Engineer: What is the target, and where does the binder sit?

Analyst: It is a Paracoccus protein containing an intradiol ring-cleavage dioxygenase domain. The binder, a nanobody, sits against several strands and their neighbouring loops. All the structures and binding changes here are computational predictions rather than observations.

Engineer: The target sequence is: MIDRRQLLQSLALAAPSVLGIGAVGQALAQEARAAHLIAANVCQLTPKTTEGPFYFDPRLMRGDIRDGKRGHPMALRLQVVDAACRPIEGARVDIWHCDAQGNYSGYPGQEQGDMRGTTFLRGAQMTNQAGRVAFRSIWPGWYRGRTAHVHFKVLLGQRDLLTGQIFFPDRFSRAVFDQLPDYARASTRGRIFNDQDGIARRAGQGAYAEVTQVEGGFDAAMVIGLAGDRAALL

The starting nanobody is: EVQLVESGGGQVETGGSLRLSCQASGSLSDLSLVAWFRQRPGKEREFVATIIISSGKTTYGSSVKGRFTISRDNAKSTVYLQMNSLKPEDTAVYYCYAQEGIDSSWGQGTQVTVSS

Numbering is sequential along each chain, with no antibody scheme. What happens with the binder's glutamine 99 to glycine?

Analyst: The variant ranks lower than the start. Gln99, in CDR3, lies against the target's Gln125 and hydrogen-bonds to the backbone of its Met126. The variant cannot be placed reliably, but glycine has no side chain for either job, which may explain the loss.

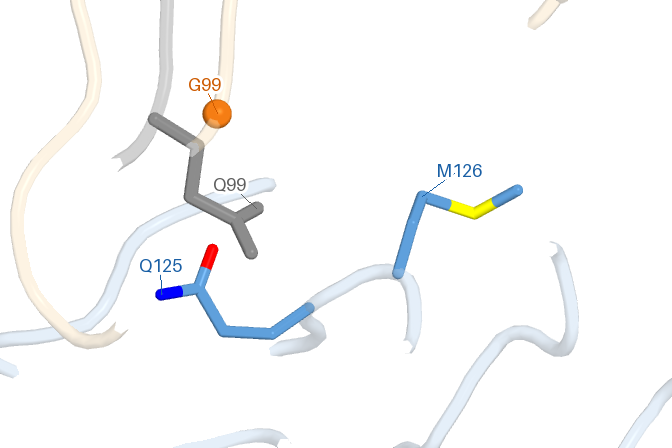
Glutamine 99 to glycine near the target's Gln125 and Met126, with the old side chain gray, the new one orange and target residues blue. Dashes in these pictures mark polar contacts in a single prediction; the text goes by what most predictions agree on, which may be fewer bonds.

Engineer: What about serine 55 to histidine, in CDR2?

Analyst: Predicted affinity is lower. Ser55 only grazes the target's Glu89. A bulky ring might crowd that loop, but the variant's position is too uncertain to tell.

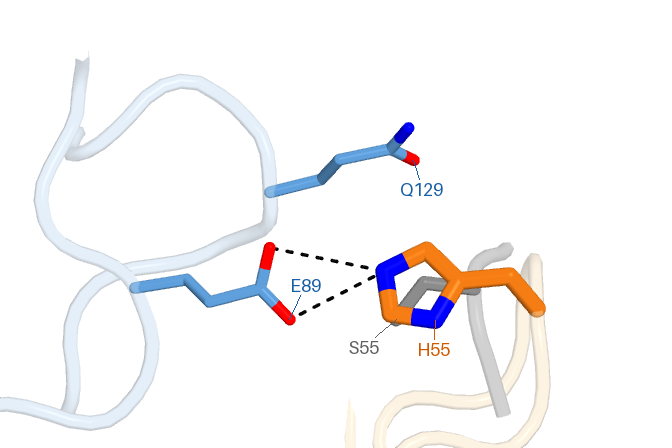
Serine 55 to histidine, with the target's Glu89 and Gln129.

Engineer: And serine 32 to tyrosine with isoleucine 102 to threonine?

Analyst: That pair comes out behind in the prediction. Ser32, in CDR1, just brushes the target's Asn128, while Ile102, in CDR3, rests on its Ala134, Phe135 and Arg136. Threonine offers that strand less nonpolar surface, but no dependable pose emerges, and either substitution could be responsible.

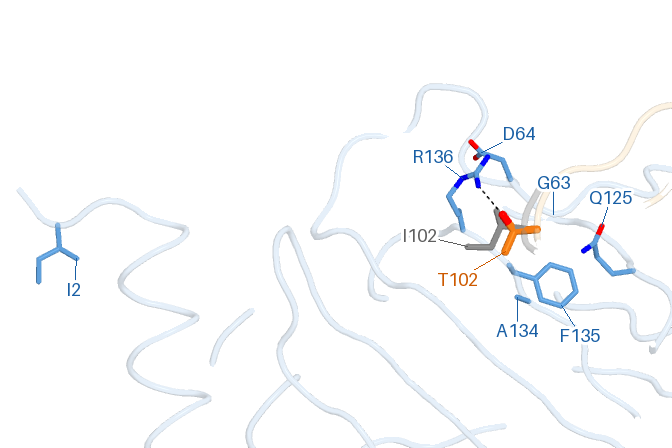
Isoleucine 102 to threonine, with the target's Ala134, Phe135 and Arg136.

Engineer: How does glutamine 99 to isoleucine fare with isoleucine 102 to tyrosine?

Analyst: The modelled interaction gets weaker. Isoleucine lacks the amide that lets Gln99 bond to the target's Met126 backbone, and tyrosine puts a hydroxyl-tipped ring where Ile102 meets the strand. With the binding geometry unresolved, their effects cannot be separated.

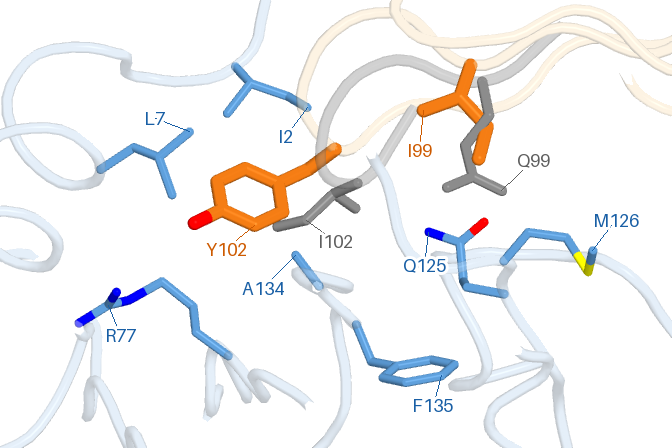
Glutamine 99 to isoleucine and isoleucine 102 to tyrosine, overlaid on the earlier pose, with the target's Gln125, Met126, Ala134 and Phe135.

Engineer: Suppose we pair serine 32 to tyrosine with glutamine 99 to tyrosine?

Analyst: It ranks lower, again without a trustworthy pose. Large rings replace a small residue near the target's Asn128 and a flexible amide beside its Gln125 and Met126. Losing Gln99's hydrogen bond could contribute, though Tyr32 may also matter.

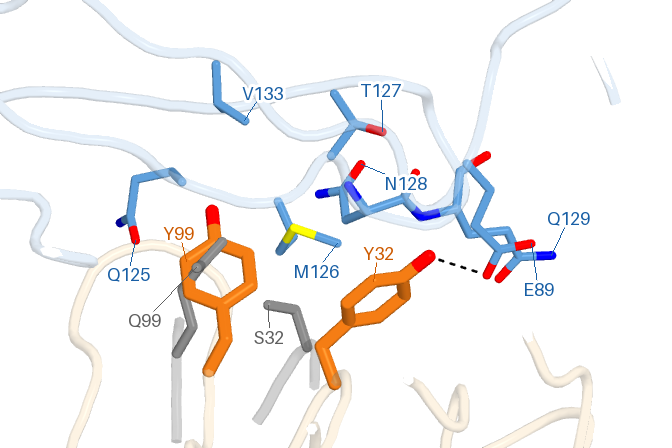
Serine 32 to tyrosine and glutamine 99 to tyrosine, with the target's Gln125, Met126 and Asn128.

Engineer: What of leucine 33 to isoleucine plus isoleucine 102 to glutamate?

Analyst: Predicted affinity is lower. Leu33, in CDR1, leans on the target's Met126, and isoleucine branches closer to the backbone. Glutamate might seem a partner for the target's Arg136, yet it puts charge where a nonpolar side chain sat. The new contacts are too uncertain to identify a cause.

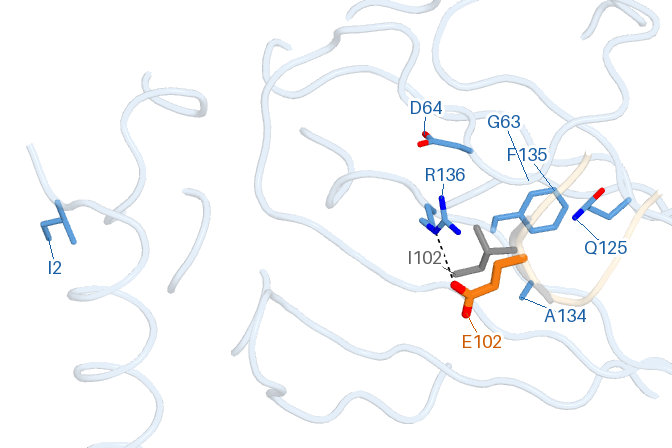
Isoleucine 102 to glutamate, with the target's Ala134, Phe135 and Arg136.

Engineer: And isoleucine 52 to threonine with tyrosine 97 to leucine?

Analyst: This variant falls behind in the prediction, so the start remains the working design. Ile52, in CDR2, touches the target's Glu89, and Tyr97, in CDR3, covers its Met61 and hydrogen-bonds to its Gln125. Both replacements are smaller, so reduced packing is plausible, but there is no reliable pose to confirm it.

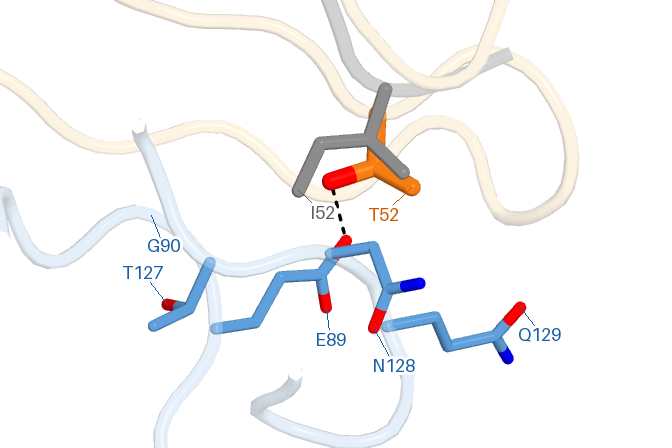
Isoleucine 52 to threonine, with the target's Glu89, Gly90 and Gln129.

Engineer: What does threonine 50 to valine do with isoleucine 102 to tryptophan?

Analyst: The modelled interaction gets much stronger, and this becomes the working design. In CDR2, Thr50 hardly reaches the target's Met126, whereas Val50 packs against it. Swapping a hydroxyl for a methyl plausibly suits that greasy side chain. Trp102 keeps the contacts with the target's Ala134, Phe135 and Arg136 and adds Gly63, through both packing and a backbone-to-backbone hydrogen bond. Its broad ring may bridge strand and loop. The gain belongs to the pair, and comes despite the binder's Lys57 losing its salt bridge to the target's Glu89.

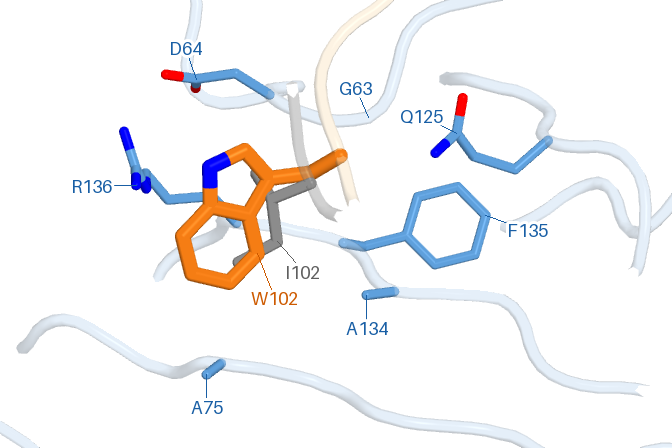
Isoleucine 102 to tryptophan, with the target's Gly63, Ala134, Phe135 and Arg136.

Engineer: From there, what about threonine 59 to isoleucine?

Analyst: It ranks higher and is carried forward. The binder's Thr59, in CDR2, only skims the target's Gly157, while Ile59 settles against its Gly90. Glycine leaves the backbone exposed, and a longer nonpolar side chain probably covers it better.

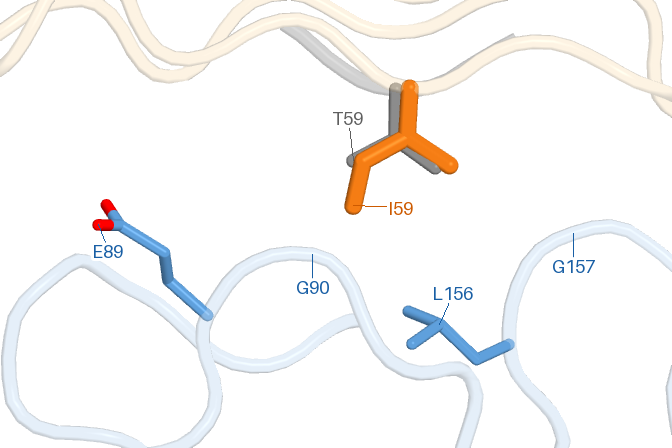
Threonine 59 to isoleucine, with the target's Gly90, Leu156 and Gly157.

Engineer: How about lysine 57 to valine with glutamine 99 to alanine?

Analyst: Predicted affinity is far lower. Val57, in CDR2, still touches the target's Glu89, as lysine does. Ala99, however, gives up the packing and hydrogen bond with the target's Met126 and scarcely reaches its Gln125. The binder's Ser104 also loses its bond to Gln125. I suspect position 99, consistent with the earlier substitutions there, although removing a positive charge beside Glu89 may contribute.

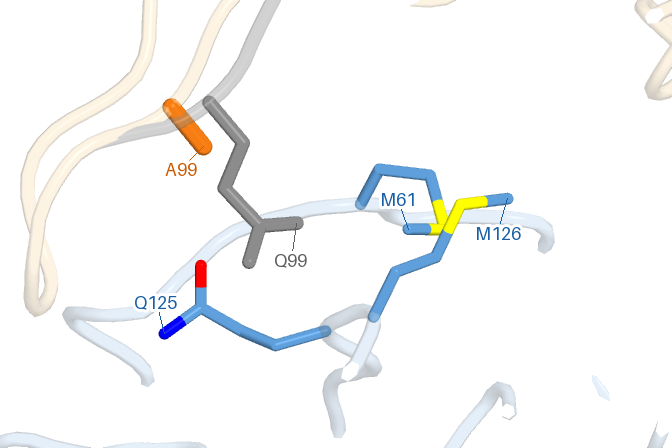
Glutamine 99 to alanine, with the target's Met61, Gln125 and Met126.

Engineer: And lysine 57 to arginine alone?

Analyst: It ranks about level, and the working design keeps lysine. Both long, positive side chains lie against the target's Glu89, and arginine adds no new contact.

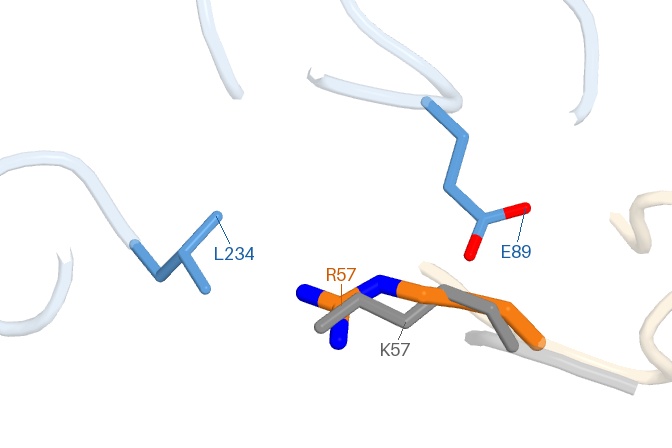
Lysine 57 to arginine, with the target's Glu89 and Leu234.

Engineer: What happens with tryptophan 102 to glutamine and serine 104 to arginine?

Analyst: They come out far behind in the prediction. Glutamine removes the ring spanning the target's Gly63 and the Ala134 strand. Arginine replaces the CDR3 serine bonded to the target's Gln125, bringing positive charge near its Arg62. Either could hurt, and the variant has no well-defined pose.

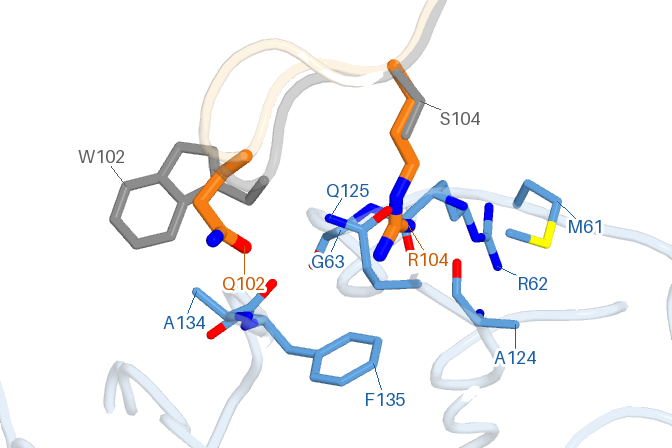
Tryptophan 102 to glutamine and serine 104 to arginine, overlaid on the earlier pose, with the target's Arg62, Gly63, Gln125 and Ala134.

Engineer: What about leucine 31 to phenylalanine with serine 104 to histidine?

Analyst: This pair ranks higher and becomes the working design. Position 31, in CDR1, makes no lasting target contact before or after. His104 trades serine's bond to the target's Gln125 for one to its Met61 backbone, and lies against its Arg62. Elsewhere, the binder's Ser62 gains a backbone hydrogen bond to the target's Gln158, while the binder's Tyr97 loses its bond to Gln125. A compact ring that both bonds and packs seems to suit this loop, but an indirect effect of Phe31 remains possible.

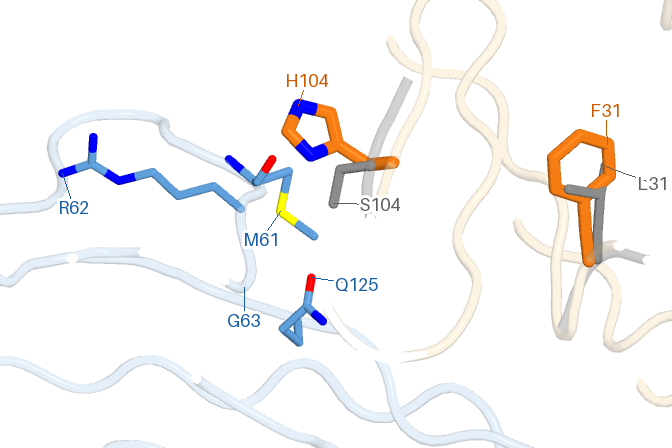
Serine 104 to histidine and leucine 31 to phenylalanine, with the target's Met61, Arg62 and Gln125.

Engineer: And valine 50 to proline with serine 54 to asparagine?

Analyst: The modelled interaction gets much weaker, so neither is kept. Pro50 still touches the target's Met126, but the binder's Phe37 and Tyr97 no longer do. In CDR2, Asn54 loses serine's hydrogen bond to the target's Gln129 and makes only a glancing contact. Proline may distort the binder's strand, and asparagine may be too long, but their shares are unknown.

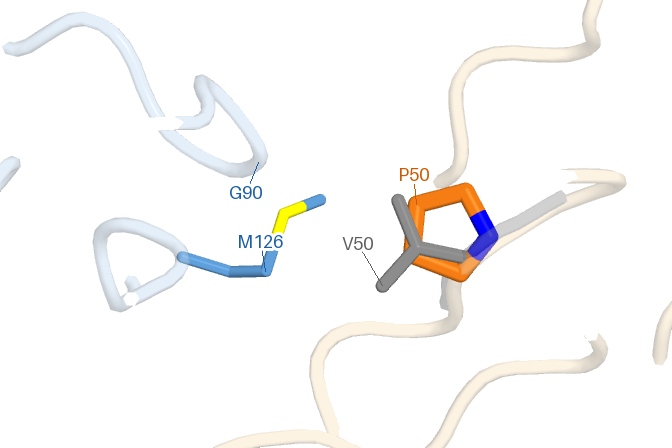
Valine 50 to proline, with the target's Gly90 and Met126.

Engineer: Which design is best overall?

Analyst: The one carrying Phe31, Val50, Ile59, Trp102 and His104. Its predicted affinity is far higher than the start's, and its interface is modelled with confidence.

Its sequence is: EVQLVESGGGQVETGGSLRLSCQASGSLSDFSLVAWFRQRPGKEREFVAVIIISSGKTIYGSSVKGRFTISRDNAKSTVYLQMNSLKPEDTAVYYCYAQEGWDHSWGQGTQVTVSS

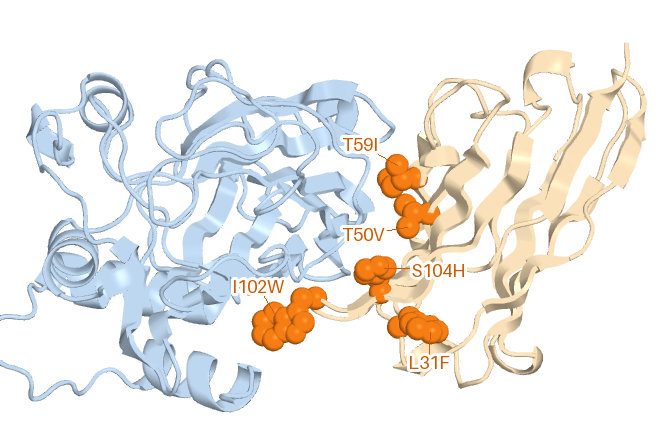
The final complex, with the target pale blue, the binder pale orange and side chains that differ from the start as orange spheres.

Engineer: So what does this target want from a binder?

Analyst: The predictions favor nonpolar cover for its two methionines. The binder's Leu33, Phe37, Phe47, Val50 and Tyr97 surround the target's Met126, while Phe37, Tyr97 and Trp106 also meet its Met61.

In CDR3, they favor glutamine at 99 to bond to the target's Met126 backbone, tryptophan at 102 to span its Gly63, Ala134 and Arg136, and histidine at 104 beside its Met61 and Arg62.

In CDR2, they favor small serines at 54 and 55, bonding to the target's Gln129 and Glu89 respectively, and isoleucine at 52 against both. Lysine or arginine serves at 57, and isoleucine suits 59, where it ends up against the target's Leu156.

They disfavor replacing the binder's Gln99 or putting histidine at 55. Proline at 50, asparagine at 54, tyrosine at 32, arginine at 104, and threonine, tyrosine, glutamate or glutamine at 102 also look worth avoiding, though each appears only alongside another substitution.